# Reading a minibinder interface, substitution by substitution

The starting design is an 88-residue helical minibinder against a bacterial DUF4440 domain-containing protein. All structures and outcomes here come from computation, not experiment.

Target: MTGLADIDDETVIAEVTAAFVGYERALMDYDPVALDEFFWRDERTIRFGVAENLYGHAAIAAYRRTRKSVPGRVLANTRITAIGRDAAVVNTEFAYPGDPRVGRQSQIWARRPEGWRVVAAHVSFREEFER

Starting binder: SELQELAELFKSKKDQSFFSQLQVMRQNGLDVDREEVKKLFVRIAEKGRASGYDSKRMRKVLAYFLRMLGFSEDEVEELVEEIEEAAR

This is the structural model for those sequences.
Amino acid sequence: MTGLADIDDETVIAEVTAAFVGYERALMDYDPVALDEFFWRDERTIRFGVAENLYGHAAIAAYRRTRKSVPGRVLANTRITAIGRDAAVVNTEFAYPGDPRVGRQSQIWARRPEGWRVVAAHVSFREEFER
Amino acid sequence: SELQELAELFKSKKDQSFFSQLQVMRQNGLDVDREEVKKLFVRIAEKGRASGYDSKRMRKVLAYFLRMLGFSEDEVEELVEEIEEAAR
Repeated sequence: MTGLADIDDETVIAEVTAAFVGYERALMDYDPVALDEFFWRDERTIRFGVAENLYGHAAIAAYRRTRKSVPGRVLANTRITAIGRDAAVVNTEFAYPGDPRVGRQSQIWARRPEGWRVVAAHVSFREEFER
Repeated sequence: SELQELAELFKSKKDQSFFSQLQVMRQNGLDVDREEVKKLFVRIAEKGRASGYDSKRMRKVLAYFLRMLGFSEDEVEELVEEIEEAAR
């Protein structure tokens, strides 16, 4: 009976909420040094972007250097689920001004000795089919 | 969608980021400051007015996102009135 993870531990939720807010701020300010720090420095870290598949922290960091900024975006329906004491999933919708697509982002966060880090990320759009 | 509509109603990237931060906090059980919400939403309403929104459409958008931020029906009604008056 031991070993089942608690769901939505309050401490984990609060910590990952703060970490994700920091990530979003770094993204909107487009601070690539800060963005690198949010990702786990490991070859196993993966970011699947809308148009790119990035395997490993080095690839993610290199990709960040190919850009100067990102469009502003607004987030909604951001849901954080904590699984045990050392893992969480962040899911959110987002929209860019002038873009008819509905954005979605999932991130897996892990507690590491250096702090909370993104170990996997997925970003996609779906088309709006209402009228 | 309401979110796509809201995305057009920020004066700046900073305002977008601030809304996103408030929404992340509130959706996950952290409190938000009513006065900071009001200040942001006044700027949203000002942008809507400059973009040709009538009062009816603006009130719908404001109420929708204030409810997302966890305000009660009474608080939403009060805030919408305060915001529209301040943005007039």

The binder's first helix lies across target strands and a loop, with Leu3 against the target's Val74, Ala76 and Glu93 to Ala95. Its second helix follows the target's backbone from Val70 to Ile80 and meets a target helix around Val21. This design is the first lead, and substitutions are always in the binder.

## Arginine in place of Lys13, glutamate in place of Gln16 and Gln27

Rate these second-helix substitutions: do they help, hurt or do nothing?

Prediction: They hurt greatly. The pose shifts, position 13 loses hydrogen bonds to target Met28 and Val70, and position 27 releases target Arg79. Binder Leu3 also loses packing. No single substitution can be blamed.

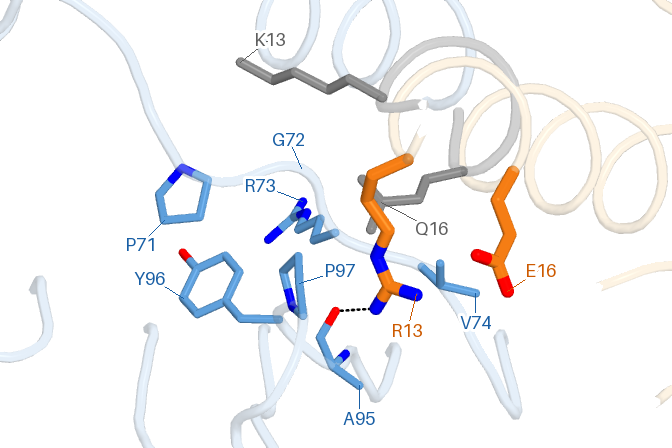
Arg13 and Glu16 near target Gly72, Val74 and Pro97, with old side chains gray, new ones orange and target residues blue. These views use one predicted model apiece and draw its polar contacts as dashes; a bond that most other predictions lack is treated as absent in the text.

## Tryptophan in place of Ser17

Where does this mutant land relative to the current lead?

Prediction: Above it, becoming the new lead. Serine, in the second helix, makes no steady contact. Tryptophan packs against target Val21, Glu24, Arg25 and Met28 and hydrogen-bonds to Val21's backbone. Covering this helix face probably outweighs binder Gln21's lost bond to target Arg25.

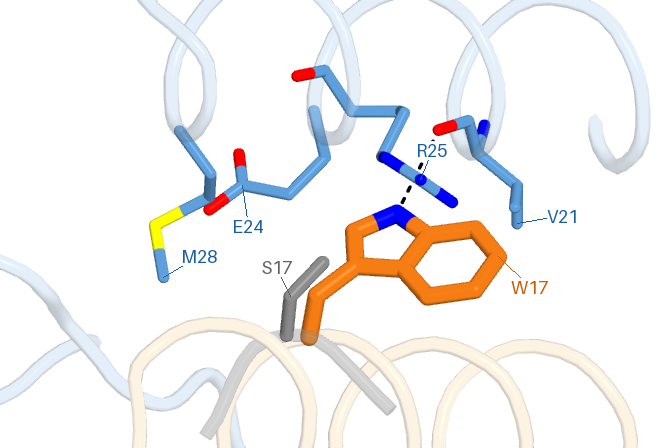
Trp17 with target Val21, Glu24, Arg25 and Met28.

## Asparagine in place of Gln16, serine in place of Asn28, phenylalanine in place of Met68

Is this mutant expected to bind more or less avidly than the current lead?

Prediction: Much less avidly. Asn16 no longer reaches target Met28, and Ser28 trades backbone bonds with target Thr78 and Ile80 for one to Thr17. Phe68, in the fourth helix, still touches target Ala76. The shorter polar side chains may lack reach.

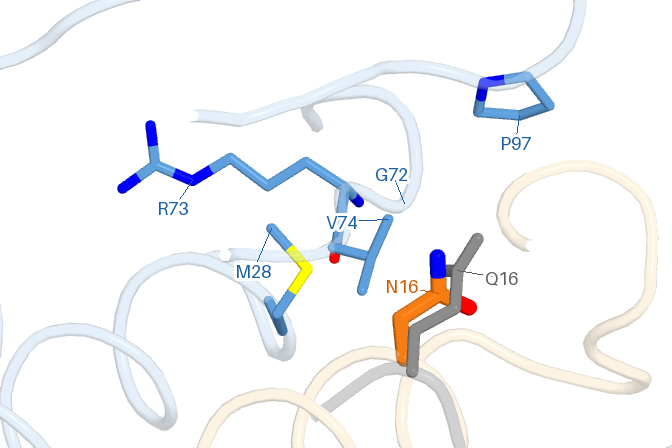
Asn16 near target Met28, Gly72 and Arg73.

## Asparagine in place of Glu8

True or false: this mutant and the current lead should bind about equally?

Prediction: True, and the lead stays. This first-helix position stops packing against target Pro97 but keeps its hydrogen bond to Gly98's backbone, suggesting the charge matters little.

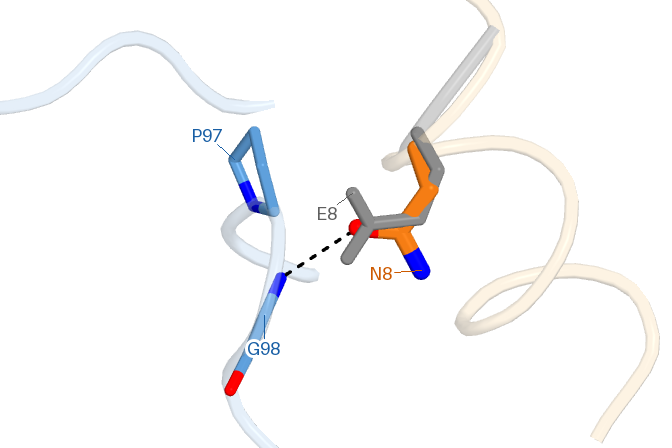
Asn8 with target Pro97 and Gly98.

## Arginine in place of Gln27

Is the computed effect on affinity positive, negative or null?

Prediction: Strongly negative. Glutamine hydrogen-bonds to target Arg79. Arginine instead rests against target Asn77 and brings its positive charge near Arg79, making repulsion the likely cause.

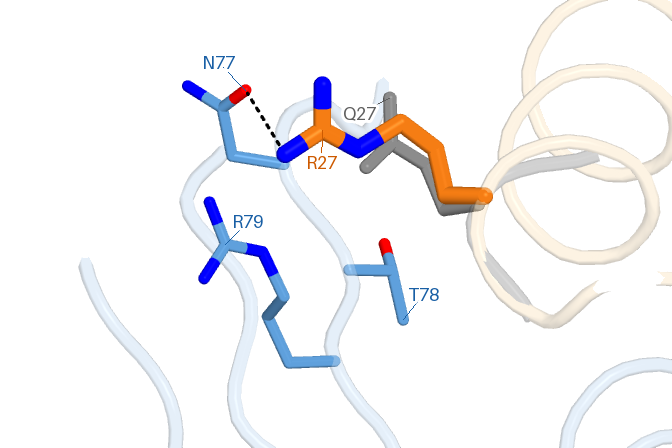
Arg27 with target Asn77, Thr78 and Arg79.

## Valine in place of Gln4, phenylalanine in place of Gln16, asparagine in place of Ser20

Do these substitutions help, hurt or make no difference?

Prediction: They help, and this mutant becomes the lead. Phe16 gives up a backbone bond but spreads over target Gly72, Arg73, Val74 and Pro97. Asn20 keeps serine's bond to the target's Leu75 backbone and adds Arg73's. Val4 retains only packing against target Pro100. Ring coverage and backbone pairing plausibly contribute, though neither is isolated.

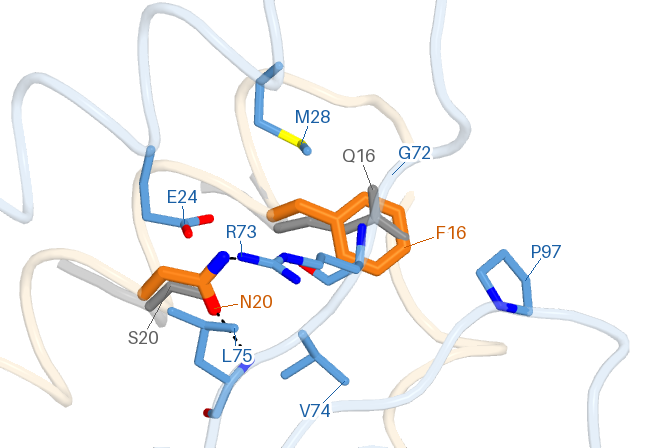
Phe16 and Asn20 near target Arg73, Val74, Leu75 and Pro97.

## Tyrosine in place of Phe16, phenylalanine in place of Gln23, glutamate in place of Leu30

Where does this mutant rank against the current lead?

Prediction: Far below it. Tyr16 keeps phenylalanine's contacts, so suspicion falls elsewhere. Phe23 loses glutamine's hydrogen bonds to target Asn77 and Thr78, while Glu30, in a loop, loses leucine's packing against target Thr17.

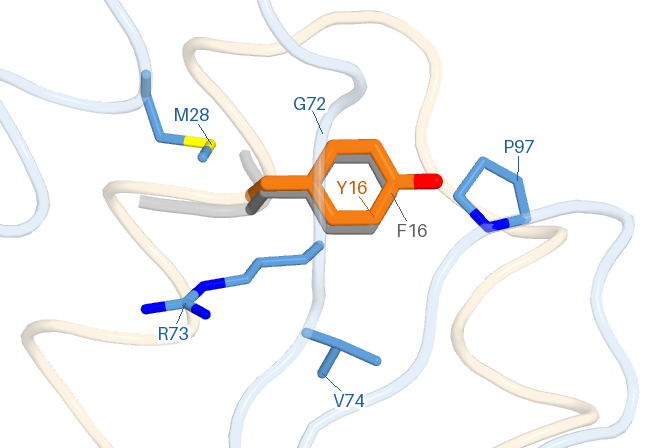
Tyr16 with target Gly72, Arg73, Val74 and Pro97.

## Leucine in place of Met25

Should this mutant bind more or less avidly than the current lead?

Prediction: Less avidly. Both side chains merely graze target Thr17 from the second helix, so their own contacts do not explain it. The effect may be indirect, as binder Trp17 loses hold of target Val21 and Glu24.

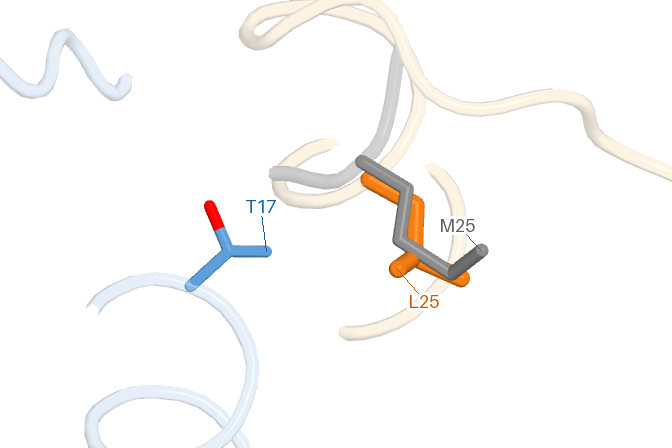
Leu25 with target Thr17.

## Proline in place of Val4 and Glu8, leucine in place of Phe10

This mutant is expected to match the current lead: true or false?

Prediction: False; it binds far worse in the model. Pro4 still touches target Pro100 and Leu10 still touches Val74, but Pro8 loses the bond to target Gly98. Proline lacks a backbone amide hydrogen, so the pair may distort the first helix.

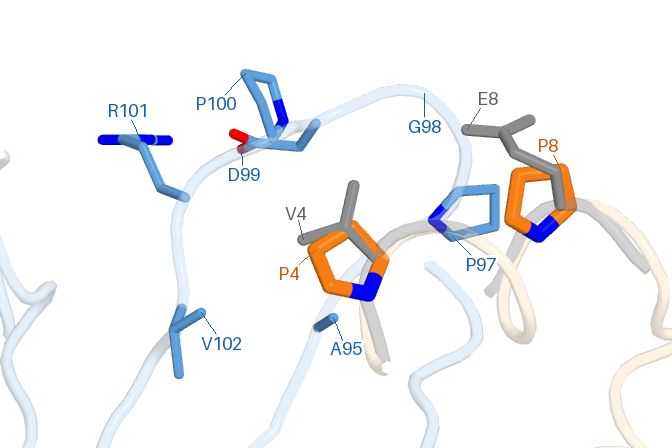
Pro4 and Pro8 along target Pro97 to Val102.

## Arginine in place of Lys13

Is the modelled change in affinity positive, negative or null?

Prediction: Negative. Arginine preserves lysine's charge and its bond to the target's Val70 backbone, exchanging contact with Pro71 for packing and a backbone bond at Met28. These contacts do not account for the drop.

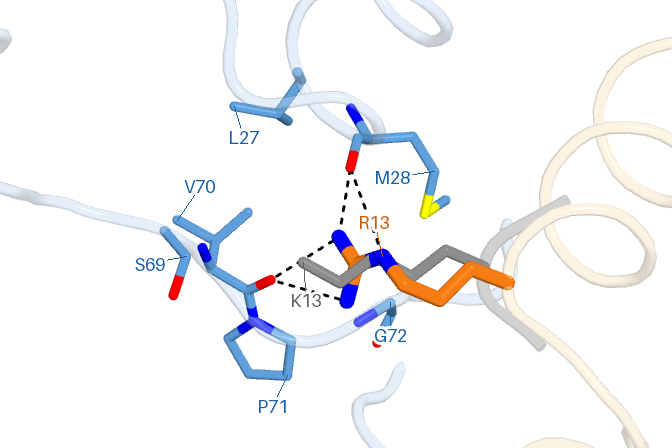
Arg13 near target Met28, Val70 and Pro71.

## Lysine in place of Leu3, isoleucine in place of Phe10, leucine in place of Met68

Rate this combination: helpful, harmful or neutral?

Prediction: Harmful. Lys3 forms a salt bridge with target Glu93 but leaves Val74, Phe94 and Ala95. Ile10 only brushes target Val74, while Leu68 keeps Ala76. The new charge pair apparently cannot repay the lost hydrophobic packing.

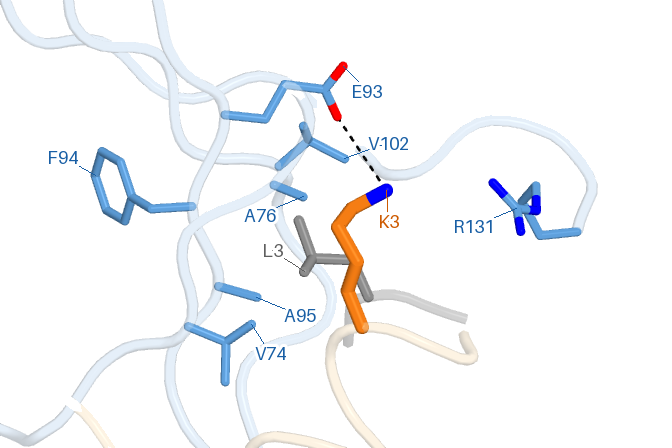
Lys3 near target Val74, Ala76 and Glu93.

## Histidine in place of Trp17, alanine in place of Phe19, tyrosine in place of Gln23

Does this mutant land above, below or level with the current lead?

Prediction: Far below, with no reliable placement on the target. The replaced second-helix residues engage target Val21, Val74 and Thr78, respectively. Disturbing them together may remove too much support, but the new contacts are unknown.

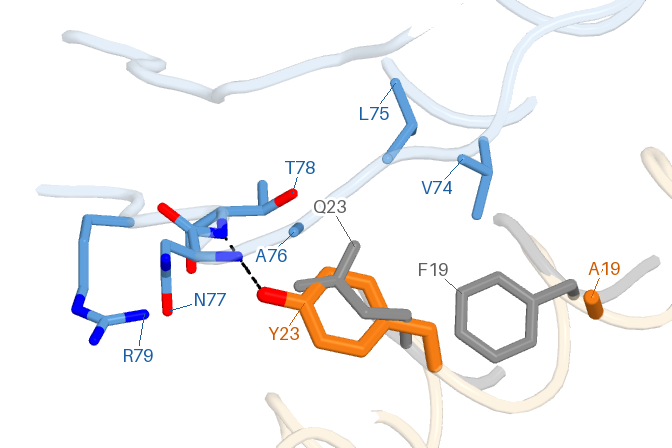
Tyr23 and Ala19 with target Val74 to Arg79.

## Methionine in place of Leu6

Would you expect more or less avid binding than with the current lead?

Prediction: About equally avid, so the lead stays. Both side chains pack from the first helix against target Val74, which seems to accept either hydrophobic shape.

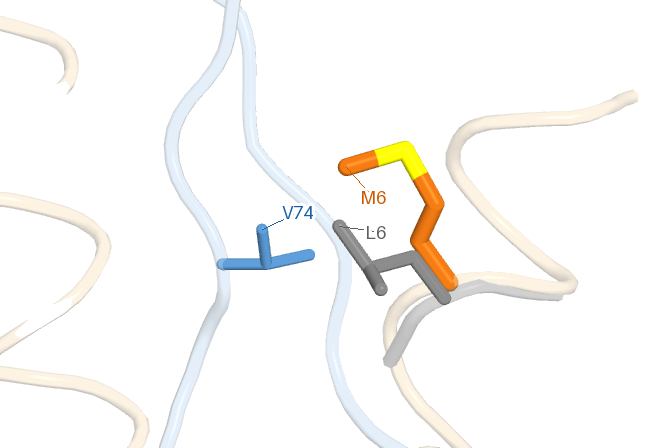
Met6 with target Val74.

## Glutamine in place of Leu3

True or false: this mutant and the current lead have similar computed affinity?

Prediction: False; the mutant is far weaker. Glutamine hydrogen-bonds to target Glu93 but abandons leucine's packing across Val74, Ala76, Phe94 and Ala95. As with lysine, a polar group seems ill suited to this largely nonpolar patch.

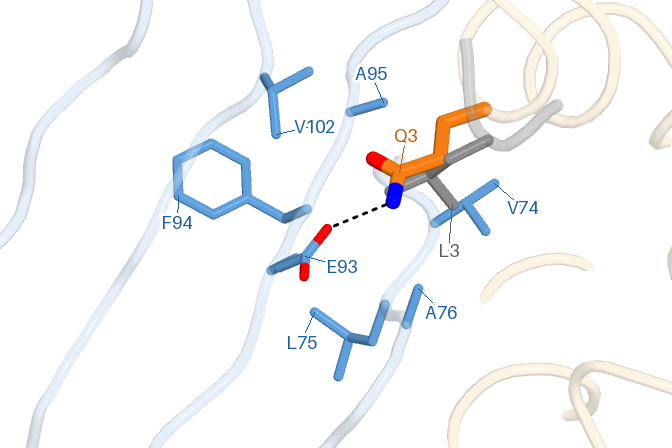
Gln3 near target Val74, Ala76, Glu93 and Ala95.

## Asparagine in place of Ser1

Is the expected effect on affinity positive, negative or null?

Prediction: Essentially null, leaving the lead unchanged. At the chain's tip, serine skims target Val102, and asparagine skims Val102 and Arg126. Such glancing contacts probably contribute little.

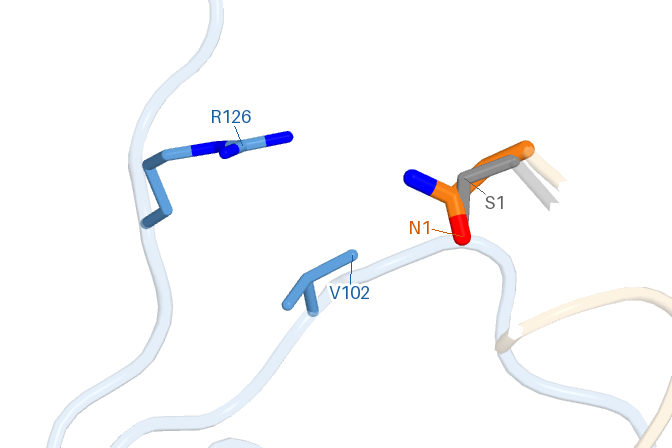
Asn1 with target Val102 and Arg126.

## Leucine in place of Gln23

Does this substitution help, hurt or change nothing?

Prediction: It hurts. Leucine packs against target Leu75 and Ala76 but cannot make glutamine's bonds to the Asn77 and Thr78 backbone or Thr78's side chain. Binder Gln27 picks up the backbone bonds, perhaps softening the loss.

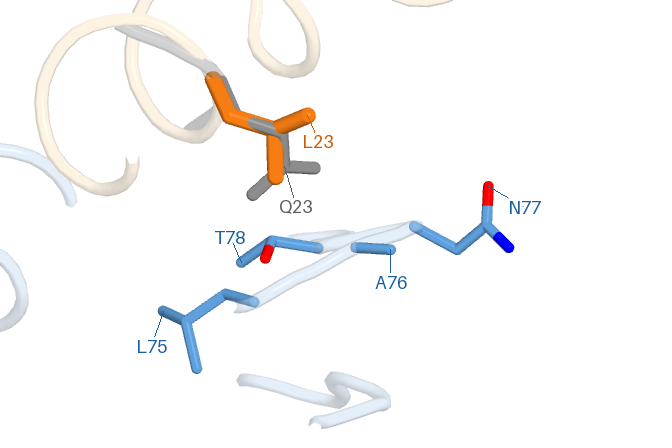
Leu23 with target Leu75 to Thr78.

## Alanine in place of Met25 and Val80, glutamate in place of Gln27

Where does this mutant stand beside the current lead?

Prediction: On par, and the lead stays. Ala25 still grazes target Thr17, and position 80, in the fifth helix, remains off the interface. Glu27 loses the bond to target Arg79, and binder Asn28 loses its backbone bonds, while binder Arg26 gains one to target Thr78. Those lost bonds seem dispensable in this combination.

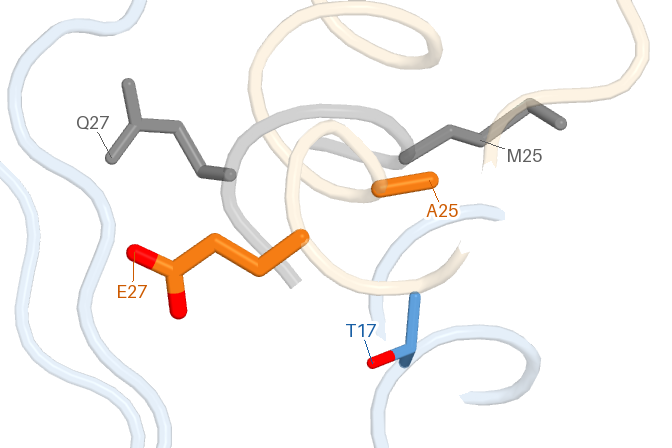
Glu27 and Ala25 with target Thr17, the old binder overlaid on the new pose.

## Tyrosine in place of Asn20

Is this mutant modelled to bind more or less avidly than the current lead?

Prediction: Far less avidly, and no dependable pose emerges. Asparagine fits against target Val74 and bonds to the Arg73 and Leu75 backbone. Tyrosine is probably too bulky for a site that accommodates serine or asparagine.

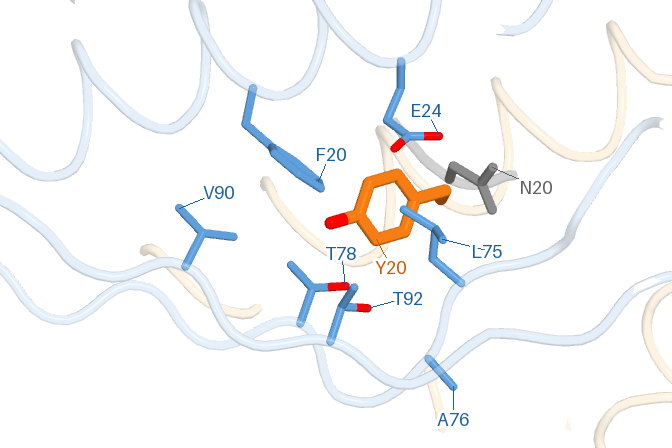
Tyr20 near target Phe20, Glu24 and Leu75, the mutant overlaid on the earlier design's pose.

## The best design and what this target wants

The best design carries Val4, Phe16, Trp17 and Asn20. It ranks above the start, with a confidently predicted interface.

Final binder: SELVELAELFKSKKDFWFFNQLQVMRQNGLDVDREEVKKLFVRIAEKGRASGYDSKRMRKVLAYFLRMLGFSEDEVEELVEEIEEAAR

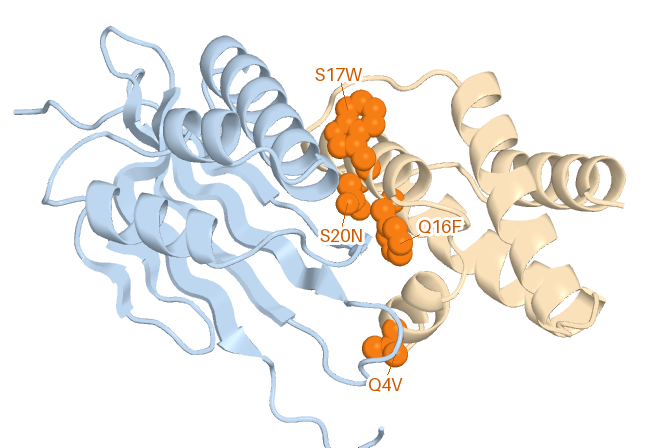
The final complex, with the target pale blue, the binder pale orange and changed side chains as orange spheres.

The predictions favor hydrophobic coverage combined with hydrogen bonds to exposed target backbone. For coverage, they prefer binder Leu3 on the patch around target Val74 and Ala95, and binder Trp17 against the target's Val21 helix. Binder Phe16 over target Val74 and Pro97 is supported as part of a combination. For backbone bonding, they favor a small polar residue at binder position 20, facing target Arg73 and Leu75, and glutamine at 23, facing target Asn77 and Thr78.

Binder positions 1, 6 and 8 tolerate the conservative single changes tried, whereas Lys13 and Met25 fare better than arginine and leucine, respectively. The predictions argue against polar residues at binder position 3, a bulky ring at 20, nonpolar residues at 23, positive charge at 27 beside target Arg79 and, less certainly, prolines in the first helix.